Design review of a minibinder against a putative Crp/Fnr family transcriptional regulator

Target, from Alphaproteobacteria: MILTGWAARYKSLADGRRQIVNFVLPGDTCDAQIYLLERLDHSIAALTSISYAELDRDRFESLLAADRRLAEALWCETLSNAAIQREWTLNLGRRDAFERVAHLLCEVMARLRVVGLIDGNSCAFPITQMDLADATGLSVVHVNRTLQELRSAGLIVLRDRTLTIRDPEALMDAALFDPDYLHYVSTD

Starting binder, 64 residues: MYVERKDGVVTVYLDDDDPDRRVRLENDNPFLMPPLYLPSLGVVVVLVYDPDEKDFDVYTFDVN

Co-folded model of the target and the binder:
């Protein structure tokens, strides 16, 4: 489990082009799936200095055996990660650059909100424009321009590794963002 | 769903539109996993990592 800082799940093409396929944020697990599978099918790298909690295999098995609700919690994390992957596929396939970057900012804010790591409309955003480019499948130049457009529209402030969403509803509308895919909301 | 922390109390709001739908726990450690709401079981589970014990504190709430 990541305690502080950000990591990324990524794959690289043979020519070295990197695609980030998900962030690993504080509160997320890095490699719980190797418990059942022999190896990961992708790479994990720190995007910042990180601290993390390690849990050995025997302790993990013991926790799962002691409480079925914990096993269901970890299963829901896996399902949430799968839902995020589907939404990132939608981003790459159908959202334009403005929508794609806006959507990723909304998603990060929502993911940090459920672990209590926001202050009003602000959160840590310690990644580079290159990292954001590799997450959105855009060039660094295109990401830089898109961030300027979001600022000029009065939607965000991004300064000193801190993201502030000035108008959350307007940014969500601009991104075509619906948080339902994250499964953080009761749907009674 | 969202989490607020104040004065060693962690509050999990289960519904953005109804702040009375919530659960609360006392824990000073800031290291949460995303809370799990299991509507079919009527349960909320919250895990908080304790770096001093190198283990998780598990909180389970029965909710309607």
């Amino acid at each position: 489990m990541i305690l502080t800082g950000w990591a990324a799940r990524y794959k690289s093409l043979a020519d070295g082009r990197r695609q980030i396929v998900n962030f690993v944020l504080p509160g997320d697990t890095c490699d719980a799936q190797i418990y059942l599978l022999e190896r990961l099918d992708h790479s994990i790298a720190a995007l910042t200095s990180i601290s993390y909690a390690e849990l050995d295999r025997d302790r993990f098995e013991s926790l799962l055996a002691a409480d079925r609700r914990l096993a269901e919690a970890l299963w829901c994390e896996t399902l949430s990660n799968a839902a995020i992957q589907r939404e990132w596929t939608l981003n790459l396939g159908r959202r334009d650059a403005f929508e794609r970057v806006a959507h990723l900012l909304c998603e990060v804010m929502a993911r940090l909100r459920v672990v209590g790591l926001i202050d009003g409309n602000s959160c840590a955003f310690p990644i580079t424009q290159m990292d954001l480019a590799d997450a959105t499948g855009l060039s660094v130049v295109h990401v830089n321009r898109t961030l300027q457009e979001l600022r000029s529209a009065g939607l965000i402030v991004l300064r000193d590794r801190t993201l502030t969403i000035r108008d959350p509803e307007a940014l969500m509308d601009a991104a075509l963002f619906d948080p339902d895919y994250l499964h953080y909301v009761s749907t009674d | 769903m969202y989490v607020e922390r104040k004065d060693g109390v962690v509050t999990v709001y289960l519904d953005d539109d109804d702040p009375d739908r919530r659960v609360r726990l006392e824990n000073d450690n800031p290291f949460l996993m995303p809370p799990l709401y299991l509507p079919s079981l009527g349960v909320v589970v919250v895990l908080v990592y304790d770096p001093d014990e190198k283990d998780f504190d598990v909180y389970t709430f029965d909710v309607n």

The target's site comprised a hydrophobic patch around Met1, Leu3, Ala53 and Leu55, a helical face from Arg69 to Ser80, the Arg113 to Leu117 segment, and a tail including Tyr184, Val185 and Ser186. All structures and binding changes here were computed, not measured.

1. Val43Ala shortened a binder strand residue that only grazed target Arg69. If tested, it should come out level with the parent, here the starting binder. Alanine grazed the same arginine, suggesting that the valine's extra methyl groups contributed little. The parent was retained.

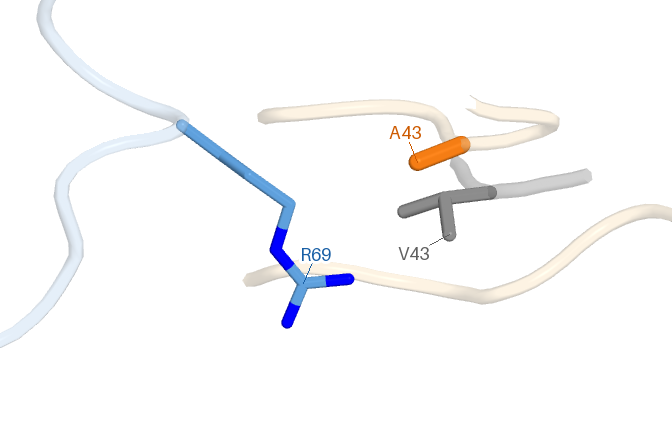
Val43Ala beside target Arg69, with the old side chain in gray, the new one in orange and the target in blue. Throughout, dashed lines are the polar contacts of just the one model drawn; a bond that most other predictions lack is treated as absent in the text.

2. Leu36Arg replaced a strand leucine that lay against target Ala73 and Cys76. Once it was made, the predicted interaction was strengthened, and this variant became the parent. Arginine kept both contacts, reached target Tyr184 and formed a salt bridge with target Glu77. Its long aliphatic stem probably stood in for leucine while its charged tip reached polar partners.

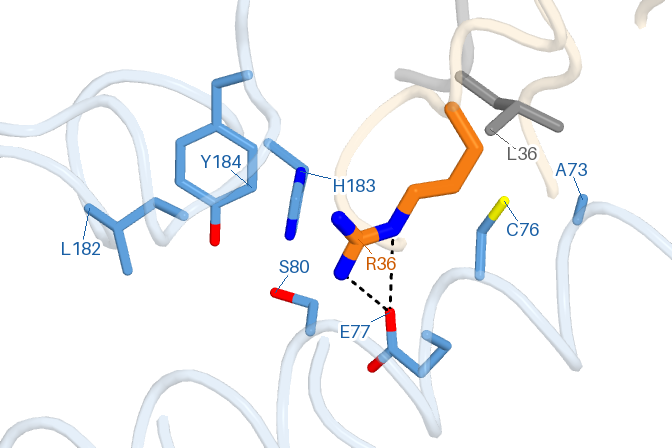
Leu36Arg among target Ala73, Cys76, Glu77, Ser80 and Tyr184.

3. Tyr37Thr/Leu38Tyr changed adjacent strand residues: Tyr37 had brushed target Val185 and Ser186, and Leu38 had rested on target Glu72. Against the parent, predicted binding was far weaker, and the pair was dropped. Thr37 skimmed Ser186, while Tyr38 kept the Glu72 contact and hydrogen-bonded to the backbone of target Ala73. Binder Arg36 lost its salt bridge. Either removing one ring or adding the other may have unsettled the strand.

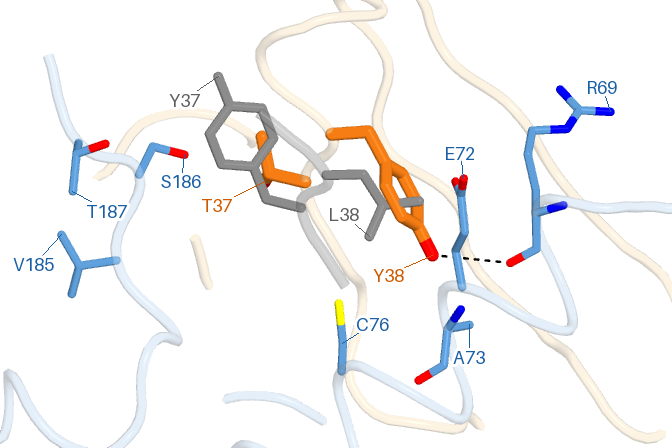
Tyr37Thr/Leu38Tyr with target Glu72, Ala73, Val185 and Ser186.

4. Leu14Tyr/Leu38Met altered a loop residue in light contact with target Ser186 and Thr187, along with the leucine on target Glu72. In a test, the pair would be expected to match the parent, which stayed in place. Tyr14 had no stable target contact, whereas Met38 spread across target Glu72, Ala73 and Cys76. Packing lost elsewhere may have offset that wider reach.

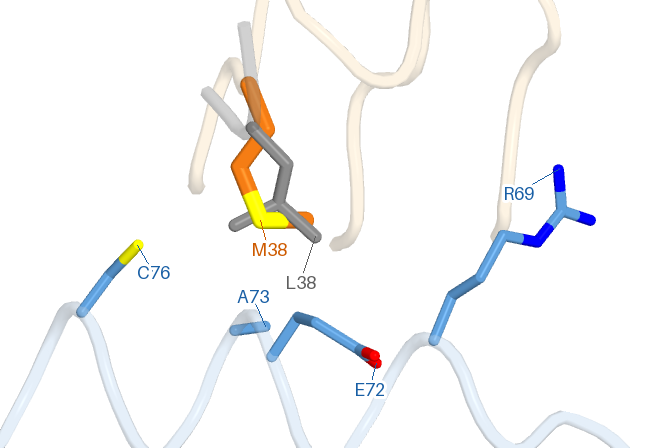
Leu38Met beside target Arg69, Glu72, Ala73 and Cys76.

5. Arg36Leu/Leu47Ile removed the arginine bridging to target Glu77 and changed a strand leucine touching target Met1. With both made, the modelled interaction was about preserved, and the parent was kept. Leu36 met target Glu72 and Cys76, Ile47 met target Leu70, and binder Asp16 regained a salt bridge with target Arg113. Since arginine had earlier outperformed leucine, Ile47 may have compensated, but it was never tried alone.

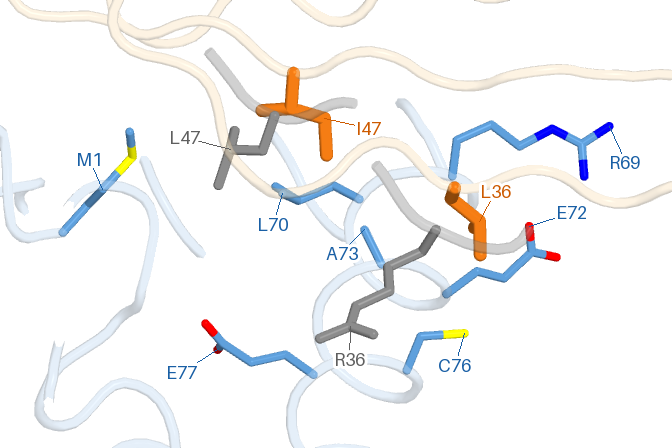
Arg36Leu/Leu47Ile with target Met1, Leu70, Glu72, Cys76 and Glu77.

6. Phe56Ala removed a ring that extended from a binder strand onto target Met1, Ala53, Glu54 and Leu55. Relative to the parent, computed binding was far weaker, so phenylalanine stayed. Alanine retained only the Leu55 contact and a backbone hydrogen bond to target Arg59. A methyl group was probably too small to cover this hydrophobic patch.

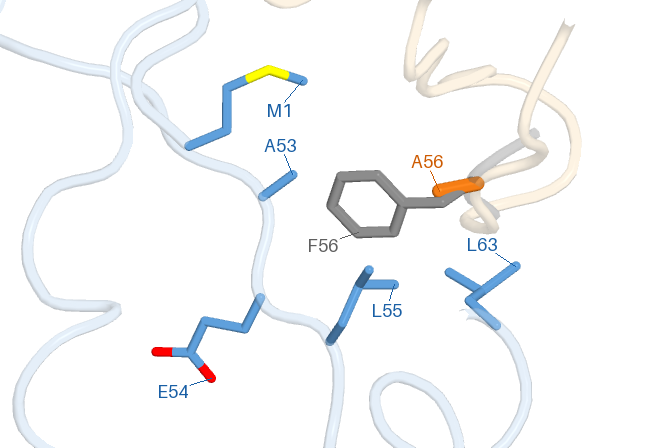
Phe56Ala against target Met1, Ala53, Glu54, Leu55 and Leu63.

7. Asp17Asn/Pro39Lys changed two loop residues: Asp17 had sat near the like-charged target Asp188, and Pro39 had lacked a lasting target contact. If tested, the pair should finish ahead of the parent, and both were carried forward. Asn17 made no persistent contact, while Lys39 lay against target Val185. Relief of charge repulsion, new packing and a backbone freed from proline's ring were all plausible causes, which this trial could not separate.

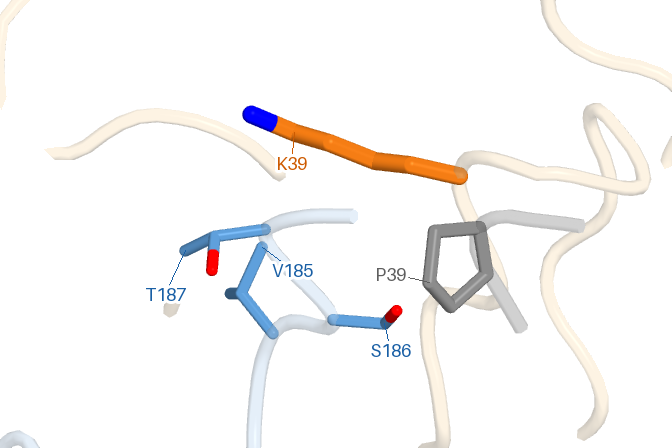
Pro39Lys alongside target Val185, Ser186 and Thr187.

8. Thr60Ile replaced a strand threonine that touched and hydrogen-bonded to target Asp67. The replacement strengthened the predicted interaction and passed into the parent. Isoleucine leaned on target Arg69 instead. It kept the branched shape that suits a strand, and nonpolar contact with the arginine's stem may have outweighed the lost hydrogen bond.

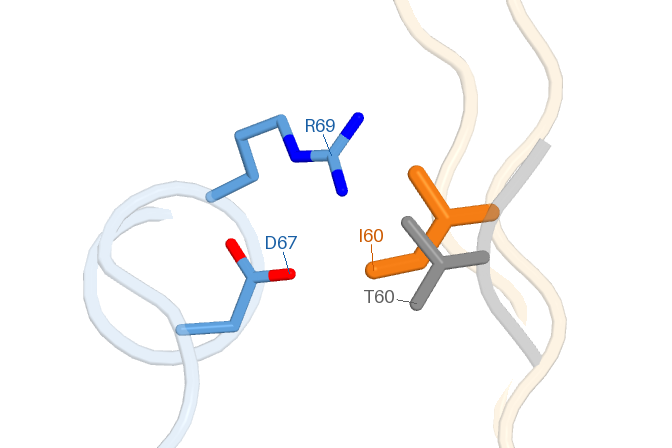
Thr60Ile near target Asp67 and Arg69.

9. Leu14Phe enlarged a loop residue that now only brushed target Val185. Compared with the parent, predicted binding was weaker, and leucine was kept. Phenylalanine touched Val185 just as lightly, but binder Asp16 lost its salt bridge with target Arg113. The effect may therefore have been indirect, through the shape of the loop.

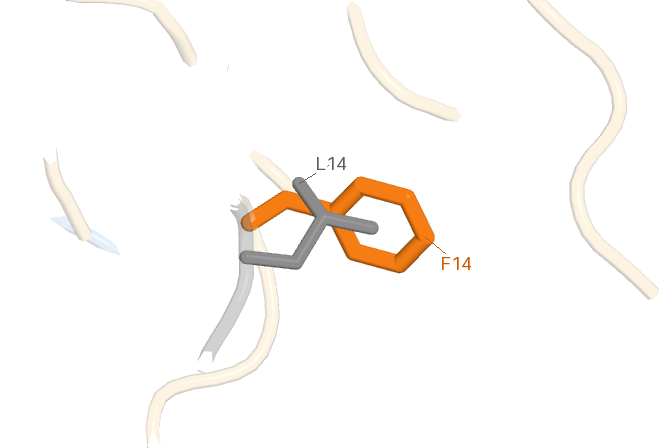
Leu14Phe, with no target residue near enough to be drawn.

10. Phe31Lys put a charge in place of a loop ring resting on target Leu3. In a test, it should fall far behind the parent, and it was discarded. Lysine still reached Leu3, but binder Met33 lost contact with target Met1, and binder Pro34 with target Gly27. A flexible, charged side chain was probably a poor cover for this nonpolar surface.

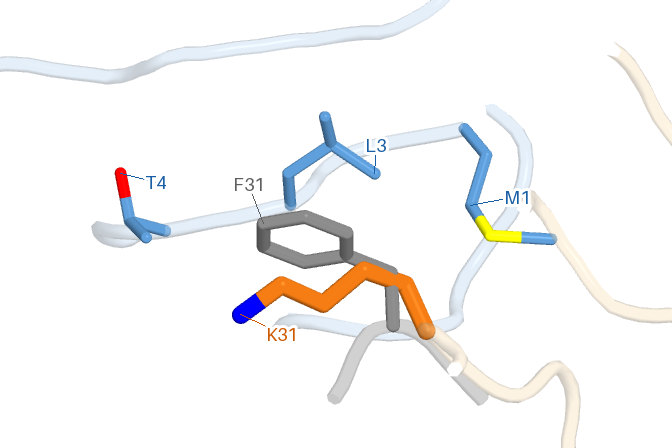
Phe31Lys beside target Met1, Leu3 and Thr4.

11. Leu38Ser/Leu41Val shortened a strand leucine on target Glu72 and Ala73 and a loop leucine on target Arg69. After both replacements, the computed interaction was much as before, and the parent stood. Those helix contacts disappeared, and Ser38 only grazed target Ser186. Binder Lys39 now paired backbone to backbone with Ser186, while other hydrogen bonds to that serine were lost. Neither leucine seemed essential, although this rearrangement may have masked a cost.

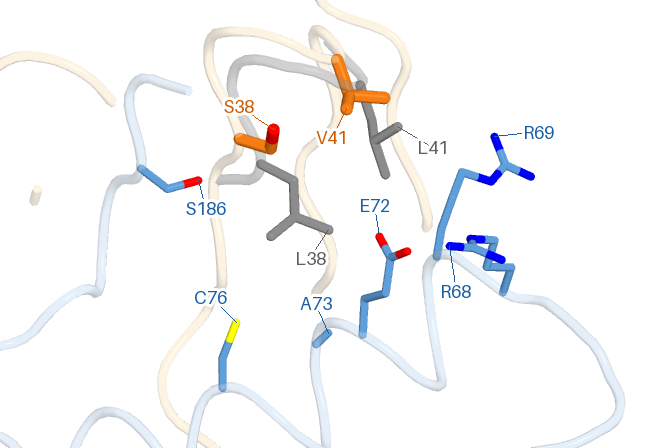
Leu38Ser/Leu41Val with target Arg69, Glu72, Ala73 and Ser186.

12. Leu14Val trimmed the loop leucine that skimmed target Val185. Against the parent, modelled binding was weaker, and the replacement was dropped. Valine held no steady contact with the target, and binder Met1, Met33 and Pro34 each lost some packing. Since phenylalanine had also fallen short, leucine's shape may have helped organize the binder itself; its direct contacts did not explain the result.

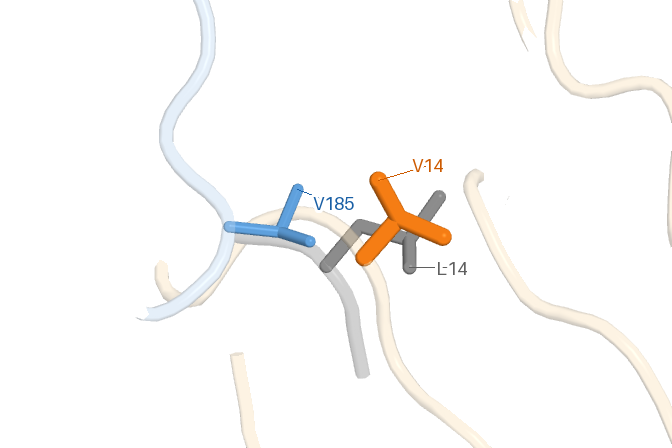
Leu14Val near target Val185.

13. Tyr37Glu/Leu38Tyr replaced a tyrosine that by now lay on target Val185 and paired its backbone with target Tyr184 and Ser186, plus the leucine on target Glu72 and Ala73. Once both were made, the predicted interaction was severely undermined, and neither was kept. Glu37 had no stable hold on the target, while Tyr38 contacted target Ala73, Cys76 and Glu77, hydrogen-bonding to the last. Losing the tail pairing was a likely cause. As in trial 3, however, removal of Tyr37 could not be separated from introduction of Tyr38.

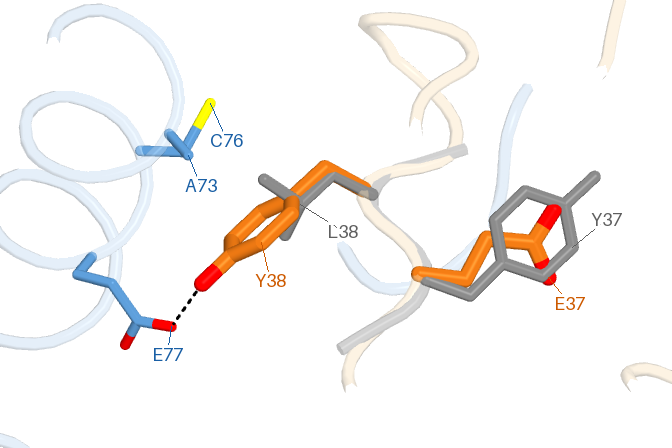
Tyr37Glu/Leu38Tyr with target Ala73, Cys76 and Glu77, the parent superimposed on the new pose.

14. Tyr2Trp/Leu38Val changed a first-strand tyrosine against target Arg113 and, again, the leucine on target Glu72 and Ala73. If tested, the pair should trail the parent, which was retained. Both new residues kept those partners, but binder Val3 lost its backbone hydrogen bond with Arg113, and binder Met1 left target Tyr184 and Val185. The larger ring may have shifted the first strand, though a cost from Val38 could not be excluded.

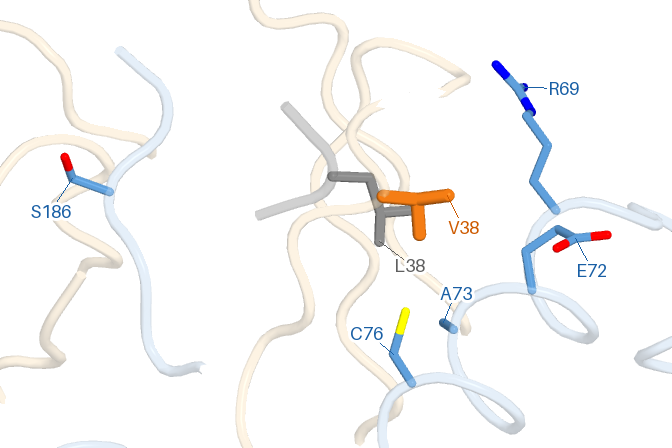
Leu38Val among target Arg69, Glu72, Ala73, Cys76 and Ser186.

15. Phe31Arg exchanged the loop ring on target Leu3 for a long, basic side chain. Relative to the parent, predicted binding was far weaker, and phenylalanine stayed. Arginine still touched Leu3, but binder Met33 again lost target Met1. Together with the lysine result, this suggested that the patch needed nonpolar or aromatic cover, and that merely reaching it was not enough.

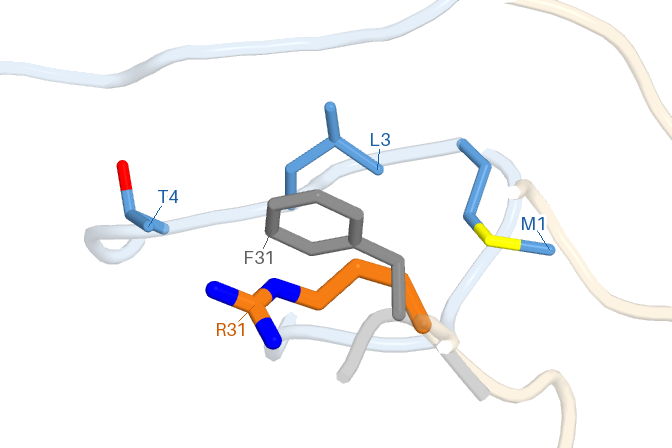
Phe31Arg beside target Met1, Leu3 and Thr4.

The best design came from trial 8 and carried Asp17Asn/Leu36Arg/Pro39Lys/Thr60Ile. It was predicted to bind far better than the starting binder, with a confidently modelled interface.

Final binder: MYVERKDGVVTVYLDDNDPDRRVRLENDNPFLMPPRYLKSLGVVVVLVYDPDEKDFDVYIFDVN

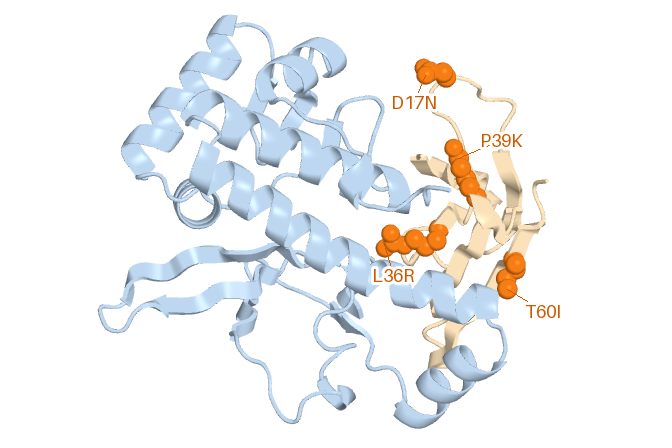
The final complex, with the target in pale blue, the binder in pale orange and the side chains that differ from the start as orange spheres.

The predictions favored, most clearly, large nonpolar side chains over the target's Met1, Leu3 and Leu55 patch, supplied by binder Phe31 and Phe56. Along the target helix they preferred arginine to leucine at binder position 36, and isoleucine to threonine at 60. In the final model, Arg36 hydrogen-bonded to target Ser80 and the backbone of target Leu182 and His183, so its value probably went beyond the salt bridge first seen. The favored design also paired backbones, binder Val3 with target Arg113 and binder Tyr37 with the target's tail, and combined a neutral residue at binder position 17 with lysine at 39.

On the binder, the predictions argued against positive charge at 31, truncation at 56, and replacing Tyr37 while placing tyrosine at 38. Leu14 was best left alone despite its marginal contact, although tyrosine there was tolerated alongside Met38. Position 43 accepted alanine, and positions 38 and 41 accepted smaller side chains together, without predicted gain.